The target was an EthD domain-containing protein from Alphaproteobacteria. The site on it combined one face of a helix, the neighboring strands and the loops around them.

Target sequence: MFKAIILLKRRDDLPEAQFRDWWLSGHAPLVRQLPGLRKAVFNLLHEAPYDGVSELWFDSQADFEAAYATEAGKAVAADTLAHVSARIRMLAEEHVIVGA

The binder was an antibody Fv, starting from: VH: EVKLHQSGAELVNPGASVKISCKAPGYNIELILIEWVKQRPGHGLEWIGEIAPLNGQTNYNEKFKDKATFTADTSSNTAYMQLSSLTSDDSAVYYCAKRNYDYWGQGTTVTVSS VL: DIELTQSPSSMYASLGERVTITCKASQDKGAVWNWFQQKPGKSPKTLIYHISKLIDGVPSRFSGSGSGQDYSLIISSLEFEDMGIYYCLQLRDYSVTFGGGTKLELK

Co-folded model of the target and the binder:
Amino acid sequence: MFKAIILLKRRDDLPEAQFRDWWLSGHAPLVRQLPGLRKAVFNLLHEAPYDGVSELWFDSQADFEAAYATEAGKAVAADTLAHVSARIRMLAEEHVIVGA
Amino acid sequence: EVKLHQSGAELVNPGASVKISCKAPGYNIELILIEWVKQRPGHGLEWIGEIAPLNGQTNYNEKFKDKATFTADTSSNTAYMQLSSLTSDDSAVYYCAKRNYDYWGQGTTVTVSS
Amino acid sequence: DIELTQSPSSMYASLGERVTITCKASQDKGAVWNWFQQKPGKSPKTLIYHISKLIDGVPSRFSGSGSGQDYSLIISSLEFEDMGIYYCLQLRDYSVTFGGGTKLELK
């Protein structure tokens, strides 16, 4: 299982409440359309310099890249870039210490 | 408000390298991405690339990936662009900007002597 | 590669005239669409963020609109201080493209 971690900083002109409403109500529906997406978690950060962290699970890195090459993926990326001043995508190797 | 301050003008010889700085006094550059742009008279503006100072991640315009190298020093709150193997085509004004391009640096003129 | 074509490349206009500058993208792939002004010897000054949002301190006579591949900057009533070169830009995932510019001169 492949995992991408996406760190988000909202635009300076976007109030925190408007970022939250956009991310959870406006953006999350677009993310649900990504082909091959197995799981997605949006983490609102508290007392942190960044505003949010999304975690996206795919079967492979190739599947992640292919998803973002589709029209749905391009729409997700475009919507994100219109609302943030920083987006940092990090590839992660997940090691579960305690299972759910 | 982010203020971007760039290093001064450079007069350099062909084949040399130059390093341009972009400082954000009073703002933590780990919270932004720094964009680099080239402007030549008659050639418009060209995006060179960007750096995320937080982790050093870079994205280069393919045209410039063998010309420009981005670094950042978060302890001095400064991003850098090094231009290598200079030719007359590298004579230009170079800007840094904050991603979203709401704030631009004042520009750094590089003149490669003939 | 995406190209941004600005029209016109240059123009003369009178004080008080309504000015429209257009920007056409070769493909509909943009995430963010900005307009900025540059005066001779000065750094760029952003006017419009993402299609139509006016940057703080920019006079209300400036406006932006557009969708798809076609975007416009409008100056409702030209003032002397509005002379300069106007550019559009398009931010994409890992890329930025600039328009070729429109030089605006007083008639």

All structures and binding effects described here were predicted by computation, and none was measured. H: and L: mark the antibody's heavy and light chains, and residues without a prefix belong to the target. Numbering is sequential along each chain rather than by an antibody scheme.

In the starting model, the heavy chain laid nonpolar side chains against Pro49, Tyr50, Ala86 and Ile88 and hydrogen bonded to the backbone of Val84 and Arg89. The light chain covered Leu81 and Ala82 on the helix and formed salt bridges with Asp13, Arg87 and Arg89. Each design was made from, and compared with, the best design so far.

The first design changed L:alanine 31 to methionine in CDR-L1, and predicted affinity fell. The alanine had only grazed Ala78, whereas the longer methionine packed against Ala77 on the helix. That added contact did not explain the decline, and the alanine was kept.

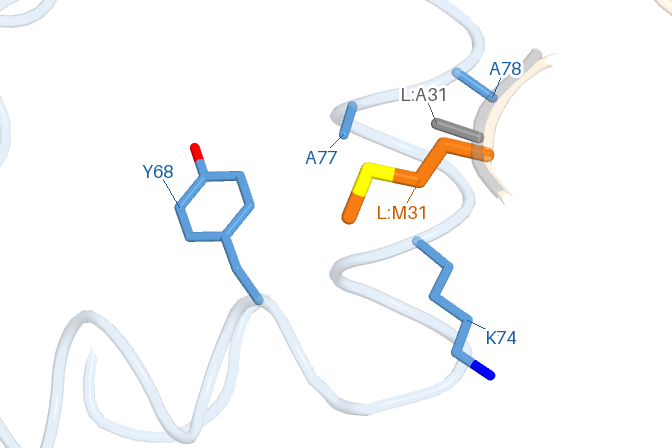
L:alanine 31 to methionine, with the old side chain in gray, the new one in orange, and target residues Tyr68, Lys74, Ala77 and Ala78 in blue. The close-ups each come from a single predicted structure, whose polar contacts are dashed; the text follows the consensus of the predictions, so the two can differ.

Mutating H:leucine 31 to phenylalanine in CDR-H1 was computed to be unfavorable. Leucine had rested on Pro49 and Tyr50; phenylalanine kept Pro49 and reached Lys9 but gave up Tyr50. Elsewhere, H:Leu33 gained contact with Ile88, and H:Asn100 lost its hydrogen bond to the Val84 backbone. The rigid ring may have fitted this spot less well than the smaller, branched leucine.

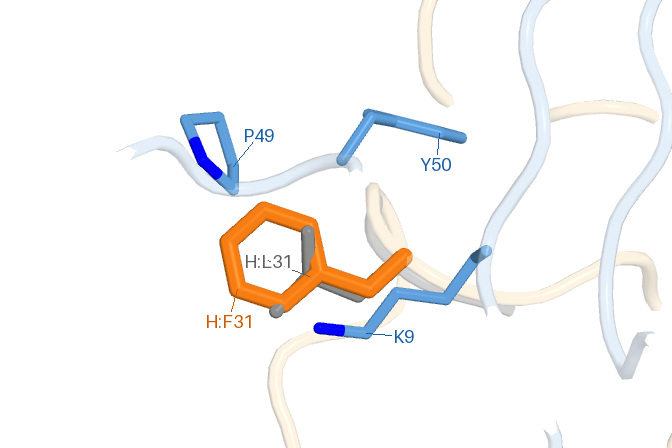
H:leucine 31 to phenylalanine, beside Lys9, Pro49 and Tyr50.

A design combining L:glycine 30 to tyrosine in CDR-L1 with L:tyrosine 94 to proline in CDR-L3 underperformed in silico. Where glycine had just brushed Ala78, the new tyrosine lay against Lys74 and Ala75. The proline lost the faint contacts that L:Tyr94 had made with Arg87 and Arg89. L:Asp93 also picked up Ala77, while the H:Asn100 bond to Val84 disappeared. This design alone could not show which mutation was responsible.

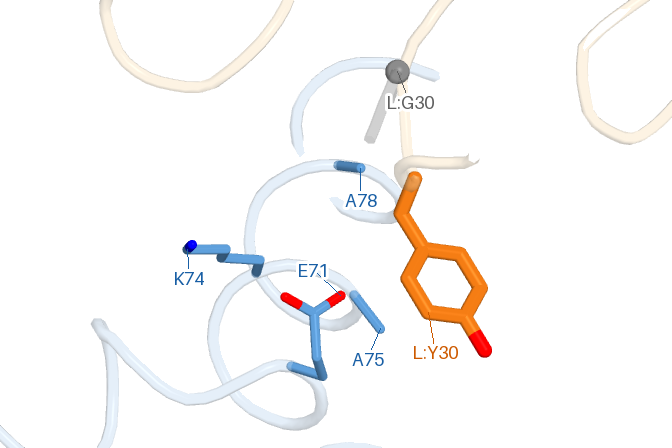
L:glycine 30 to tyrosine, with Glu71, Lys74, Ala75 and Ala78.

With H:leucine 31 to glutamine and L:arginine 92 to lysine, predicted binding was far weaker. The leucine had packed against Pro49 and Tyr50, and the CDR-L3 arginine had made only marginal contact with Leu81. The variant could not be placed reliably on the target, so its contacts were unknown. A polar amide might suit the Pro49 and Tyr50 surface poorly, but its effect could not be separated from that of the lysine.

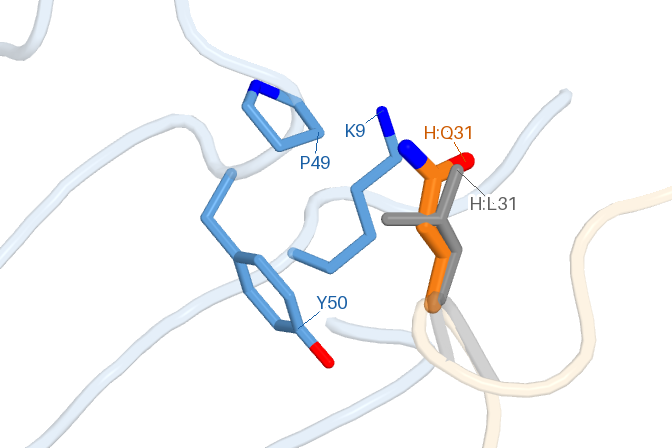
H:leucine 31 to glutamine, near Lys9, Pro49 and Tyr50.

Next came H:asparagine 55 to arginine in CDR-H2 and L:histidine 50 to leucine in CDR-L2, and predicted affinity fell sharply. The asparagine had sat at the fringe of Ile88 and Met90, and the histidine had leaned on Ala82. No dependable binding arrangement emerged. Either a bulky charge beside nonpolar residues or the loss of the histidine ring could have contributed.

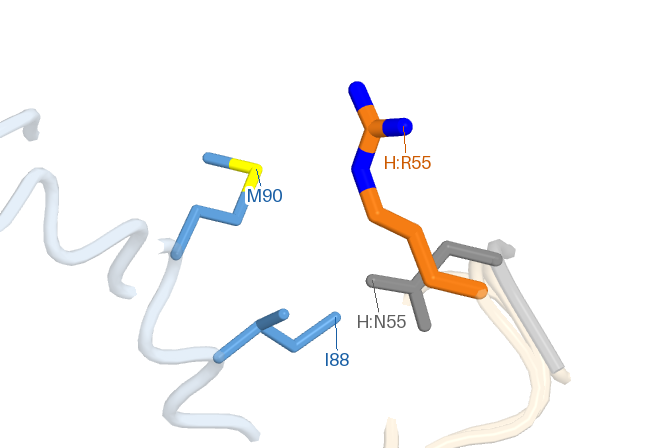
H:asparagine 55 to arginine, alongside Ile88 and Met90.

Pairing H:asparagine 55 to serine with L:aspartate 93 to glutamine was computed to be strongly unfavorable. The asparagine's contacts had been slight, but the CDR-L3 aspartate had formed salt bridges with Arg87 and Arg89. Removing the negative charge that faced those arginines seemed the likelier cause, although the mutations were not tried separately and the new complex was too uncertain to interpret.

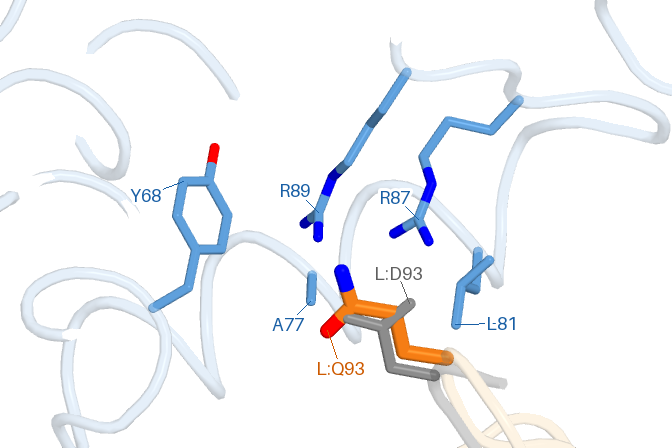
L:aspartate 93 to glutamine, with Tyr68, Ala77, Leu81, Arg87 and Arg89.

The single mutation of H:glutamine 57 to tyrosine in CDR-H2 underperformed by a wide margin in silico. Glutamine had hydrogen bonded to the backbone of Arg89, and the model gave no trustworthy position for its replacement. Backbone groups on a strand demand fairly precise geometry, which a flexible amide probably met more easily than a large phenol could.

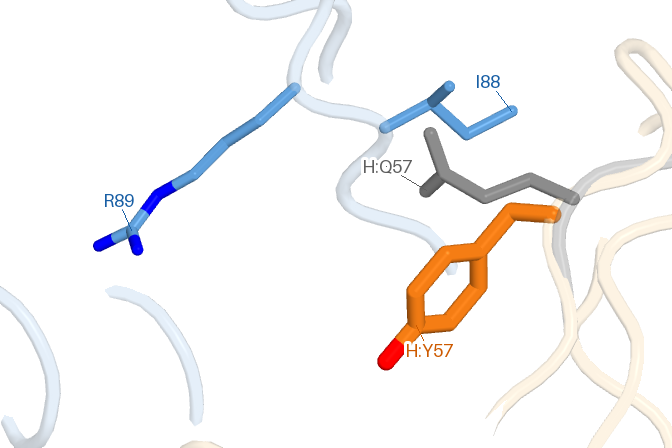
H:glutamine 57 to tyrosine, next to Ile88 and Arg89.

Changing H:asparagine 100 to aspartate in CDR-H3 along with L:lysine 53 to arginine in CDR-L2 made predicted binding much weaker. The original residues had supplied the hydrogen bond to the Val84 backbone and the salt bridge to Asp13, respectively; what replaced those contacts was unresolved. Both mutations looked conservative, but aspartate adds a charge and lacks asparagine's donor group, while arginine is bulkier than lysine. Either could have mattered.

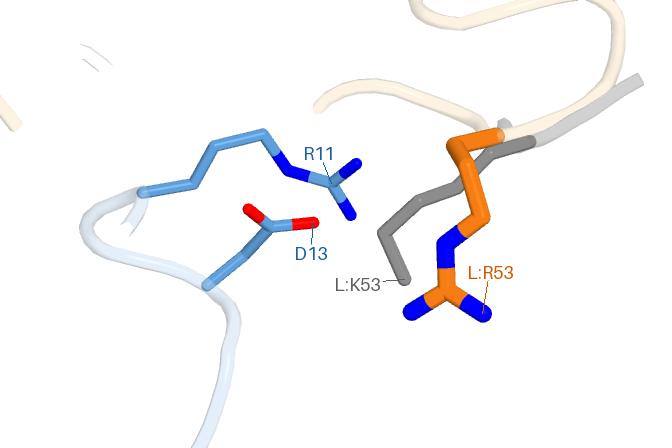
L:lysine 53 to arginine, with Arg11 and Asp13.

When L:arginine 92 to lysine was tried alone, predicted affinity fell steeply. The arginine's glancing contact with Leu81 did not account for this, and the variant had no reliable pose to inspect. Since the lysine was enough to cause a large drop, the earlier design that included it said little about glutamine at H:31.

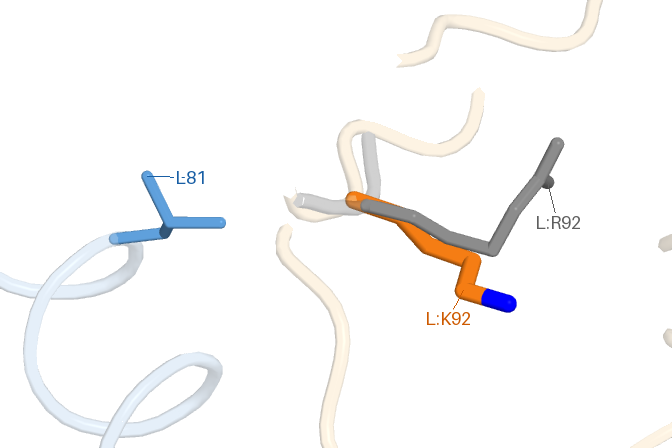
L:arginine 92 to lysine, beside Leu81.

Mutating H:asparagine 100 to lysine was computed to be highly unfavorable. The short amide had bonded to the Val84 backbone, and with lysine the antibody's placement became uncertain. Together with the aspartate design, this suggested that the position might tolerate charge of either sign poorly, though only lysine was tested alone. The starting sequence remained the best design so far.

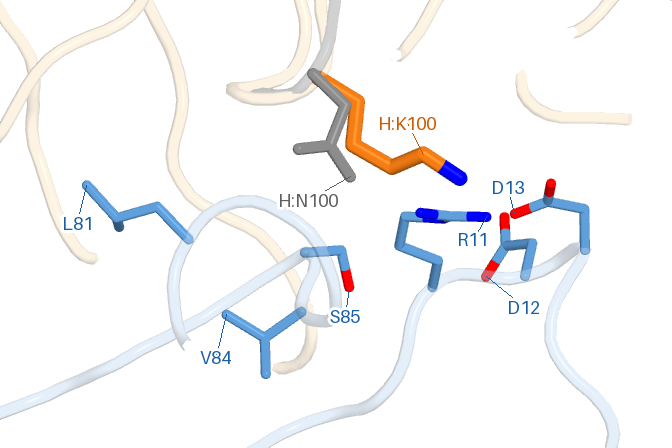
H:asparagine 100 to lysine, among Arg11, Asp12, Asp13, Leu81, Val84 and Ser85.

A design carrying L:valine 32 to leucine in CDR-L1 gave weaker predicted binding. Both side chains packed against Leu81 and Ala82. L:Tyr49 even gained a hydrogen bond to Asp13, and L:Asp93 a contact with Ala77, so the contacts offered no clear reason for the loss. The design was set aside.

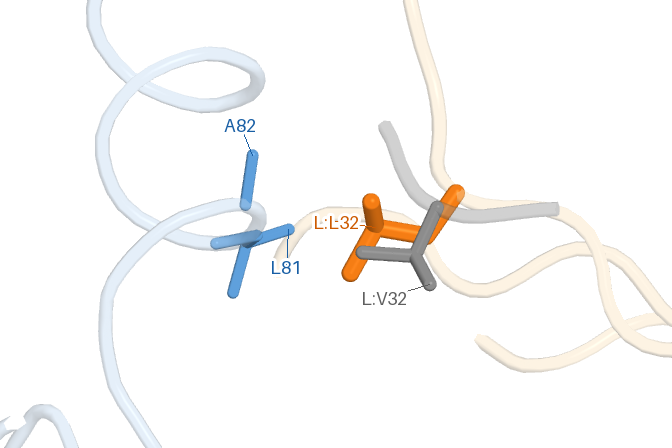
L:valine 32 to leucine, with Leu81 and Ala82.

On its own, L:glycine 30 to tyrosine outperformed the starting design in silico. In place of glycine's slight touch on Ala78, tyrosine packed along Glu71, Lys74 and Ala75 and hydrogen bonded to Glu71. Covering more of the helix apparently outweighed the loss of the H:Asn100 bond to Val84. The result also pointed to the proline at L:94 as the liability in the earlier pair. This became the best design so far.

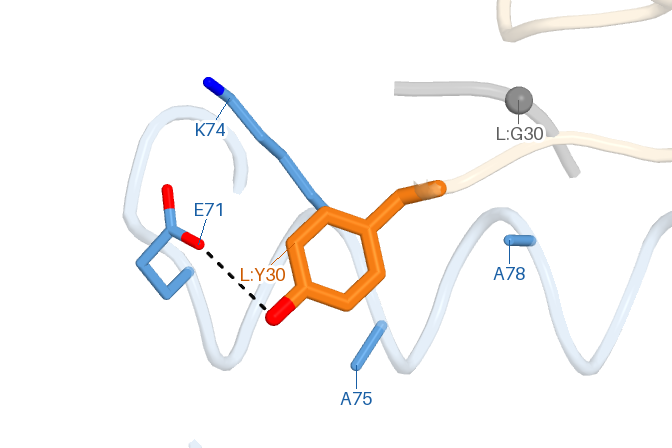
L:glycine 30 to tyrosine, shown with Glu71, Lys74, Ala75 and Ala78.

On that background, H:leucine 33 to isoleucine and L:arginine 92 to methionine were added, and predicted affinity rose. The CDR-H1 leucine had been touching Ala86 and Ile88, while isoleucine kept only Ala86. Methionine, like arginine, hardly reached Leu81. L:Tyr94 gained a hydrogen bond to Arg87, and L:Tyr30 lost its bond to Glu71. The direct contacts did not explain the gain, but L:92 evidently did not need a positive charge. Both mutations were carried forward.

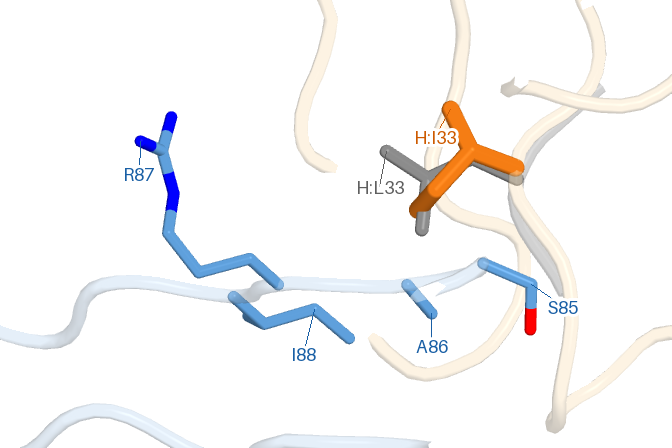
H:leucine 33 to isoleucine, near Ser85, Ala86, Arg87 and Ile88.

In CDR-H3, H:arginine 99 to threonine together with H:aspartate 102 to glutamate was computed to be favorable. Threonine retained the arginine's packing against Ser85 and added a hydrogen bond to its backbone. The aspartate had made no lasting contact, whereas glutamate, one methylene longer, formed a salt bridge with Arg11, although it also approached the like-charged Asp13. New hydrogen bonds joined H:Asn100 to the Leu81 backbone and L:Tyr49 to Arg11. This richer polar network plausibly explained the gain, and the pair was kept without either mutation being isolated.

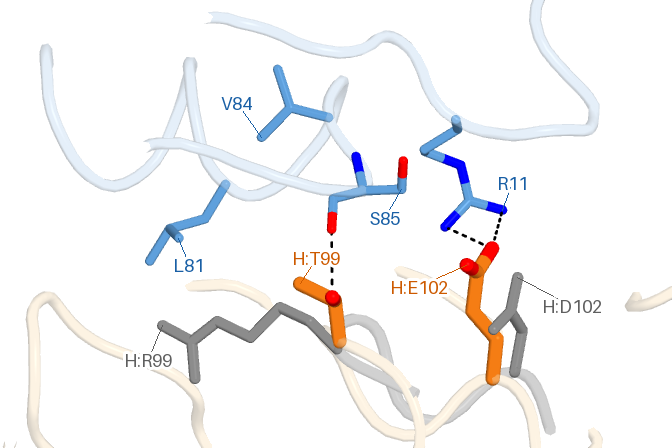
H:arginine 99 to threonine and H:aspartate 102 to glutamate, with Arg11, Leu81, Val84 and Ser85.

Adding H:tyrosine 101 to leucine and L:valine 32 to leucine made predicted binding stronger than in the best design so far. Neither residue at H:101 in CDR-H3 held a steady target contact, and L:Leu32 covered Leu81 and Ala82 as valine had. L:Asp28 lost its packing and salt bridge with Lys74 but also its unfavorable closeness to Glu71, while L:Lys29 came near the like-charged Lys74. These mixed changes gave no clear explanation. Because L:Leu32 had underperformed alone, the gain may have come from H:Leu101 or depended on the mutations accumulated since. Both were retained.

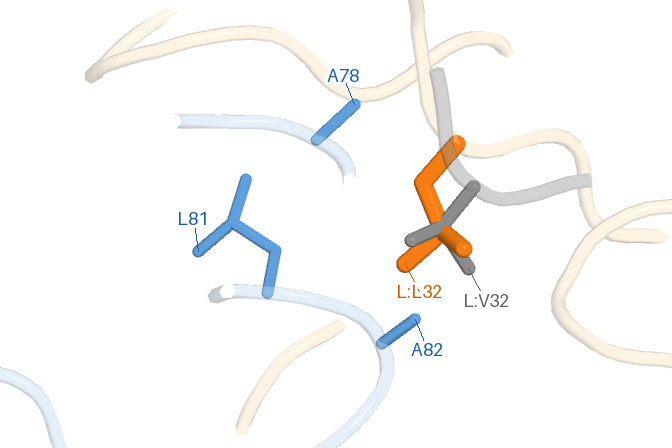
L:valine 32 to leucine, beside Leu81 and Ala82.

That design was the best overall, with far stronger predicted binding than the start and a confidently modelled interface. It carried H:Ile33, H:Thr99, H:Leu101, H:Glu102, L:Tyr30, L:Leu32 and L:Met92.

Final sequence: VH: EVKLHQSGAELVNPGASVKISCKAPGYNIELIIIEWVKQRPGHGLEWIGEIAPLNGQTNYNEKFKDKATFTADTSSNTAYMQLSSLTSDDSAVYYCAKTNLEYWGQGTTVTVSS VL: DIELTQSPSSMYASLGERVTITCKASQDKYALWNWFQQKPGKSPKTLIYHISKLIDGVPSRFSGSGSGQDYSLIISSLEFEDMGIYYCLQLMDYSVTFGGGTKLELK

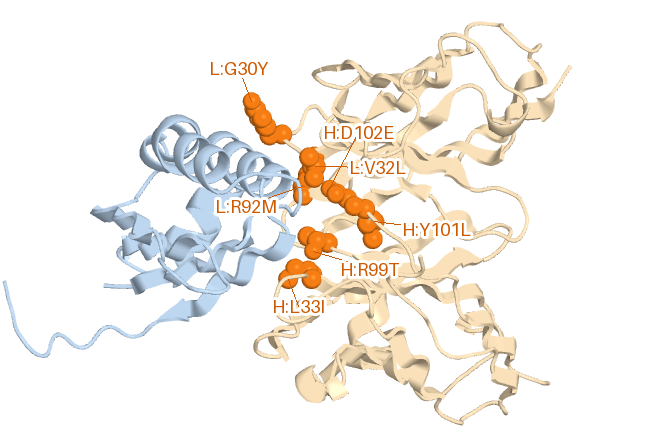
The whole final complex, with the target in pale blue, the binder in pale orange and the side chains that differ from the start as orange spheres.

Overall, the predictions favored aliphatic side chains at H:31, H:33, H:52 and H:54 over Pro49, Tyr50, Ala86 and Ile88. On the helix, they favored a tyrosine at L:30 against Lys74 and Ala75, with an aliphatic L:32 on Leu81 and Ala82 and L:His50 on Ala82. Neutral polar residues (H:Gln57, H:Thr99 and H:Asn100) served the target's exposed backbone. Complementary charges completed the modelled interface: L:Asp93 with Arg87 and Arg89, H:Glu102 with Arg11, and H:Lys98 with Asp12.

The predictions argued against phenylalanine at H:31, tyrosine at H:57, lysine at H:100 or L:92, methionine at L:31 and proline at L:94, and less certainly against neutralizing L:Asp93. Leucine at L:32 was favored only in combination, so even a conservative mutation needed judging in its own background.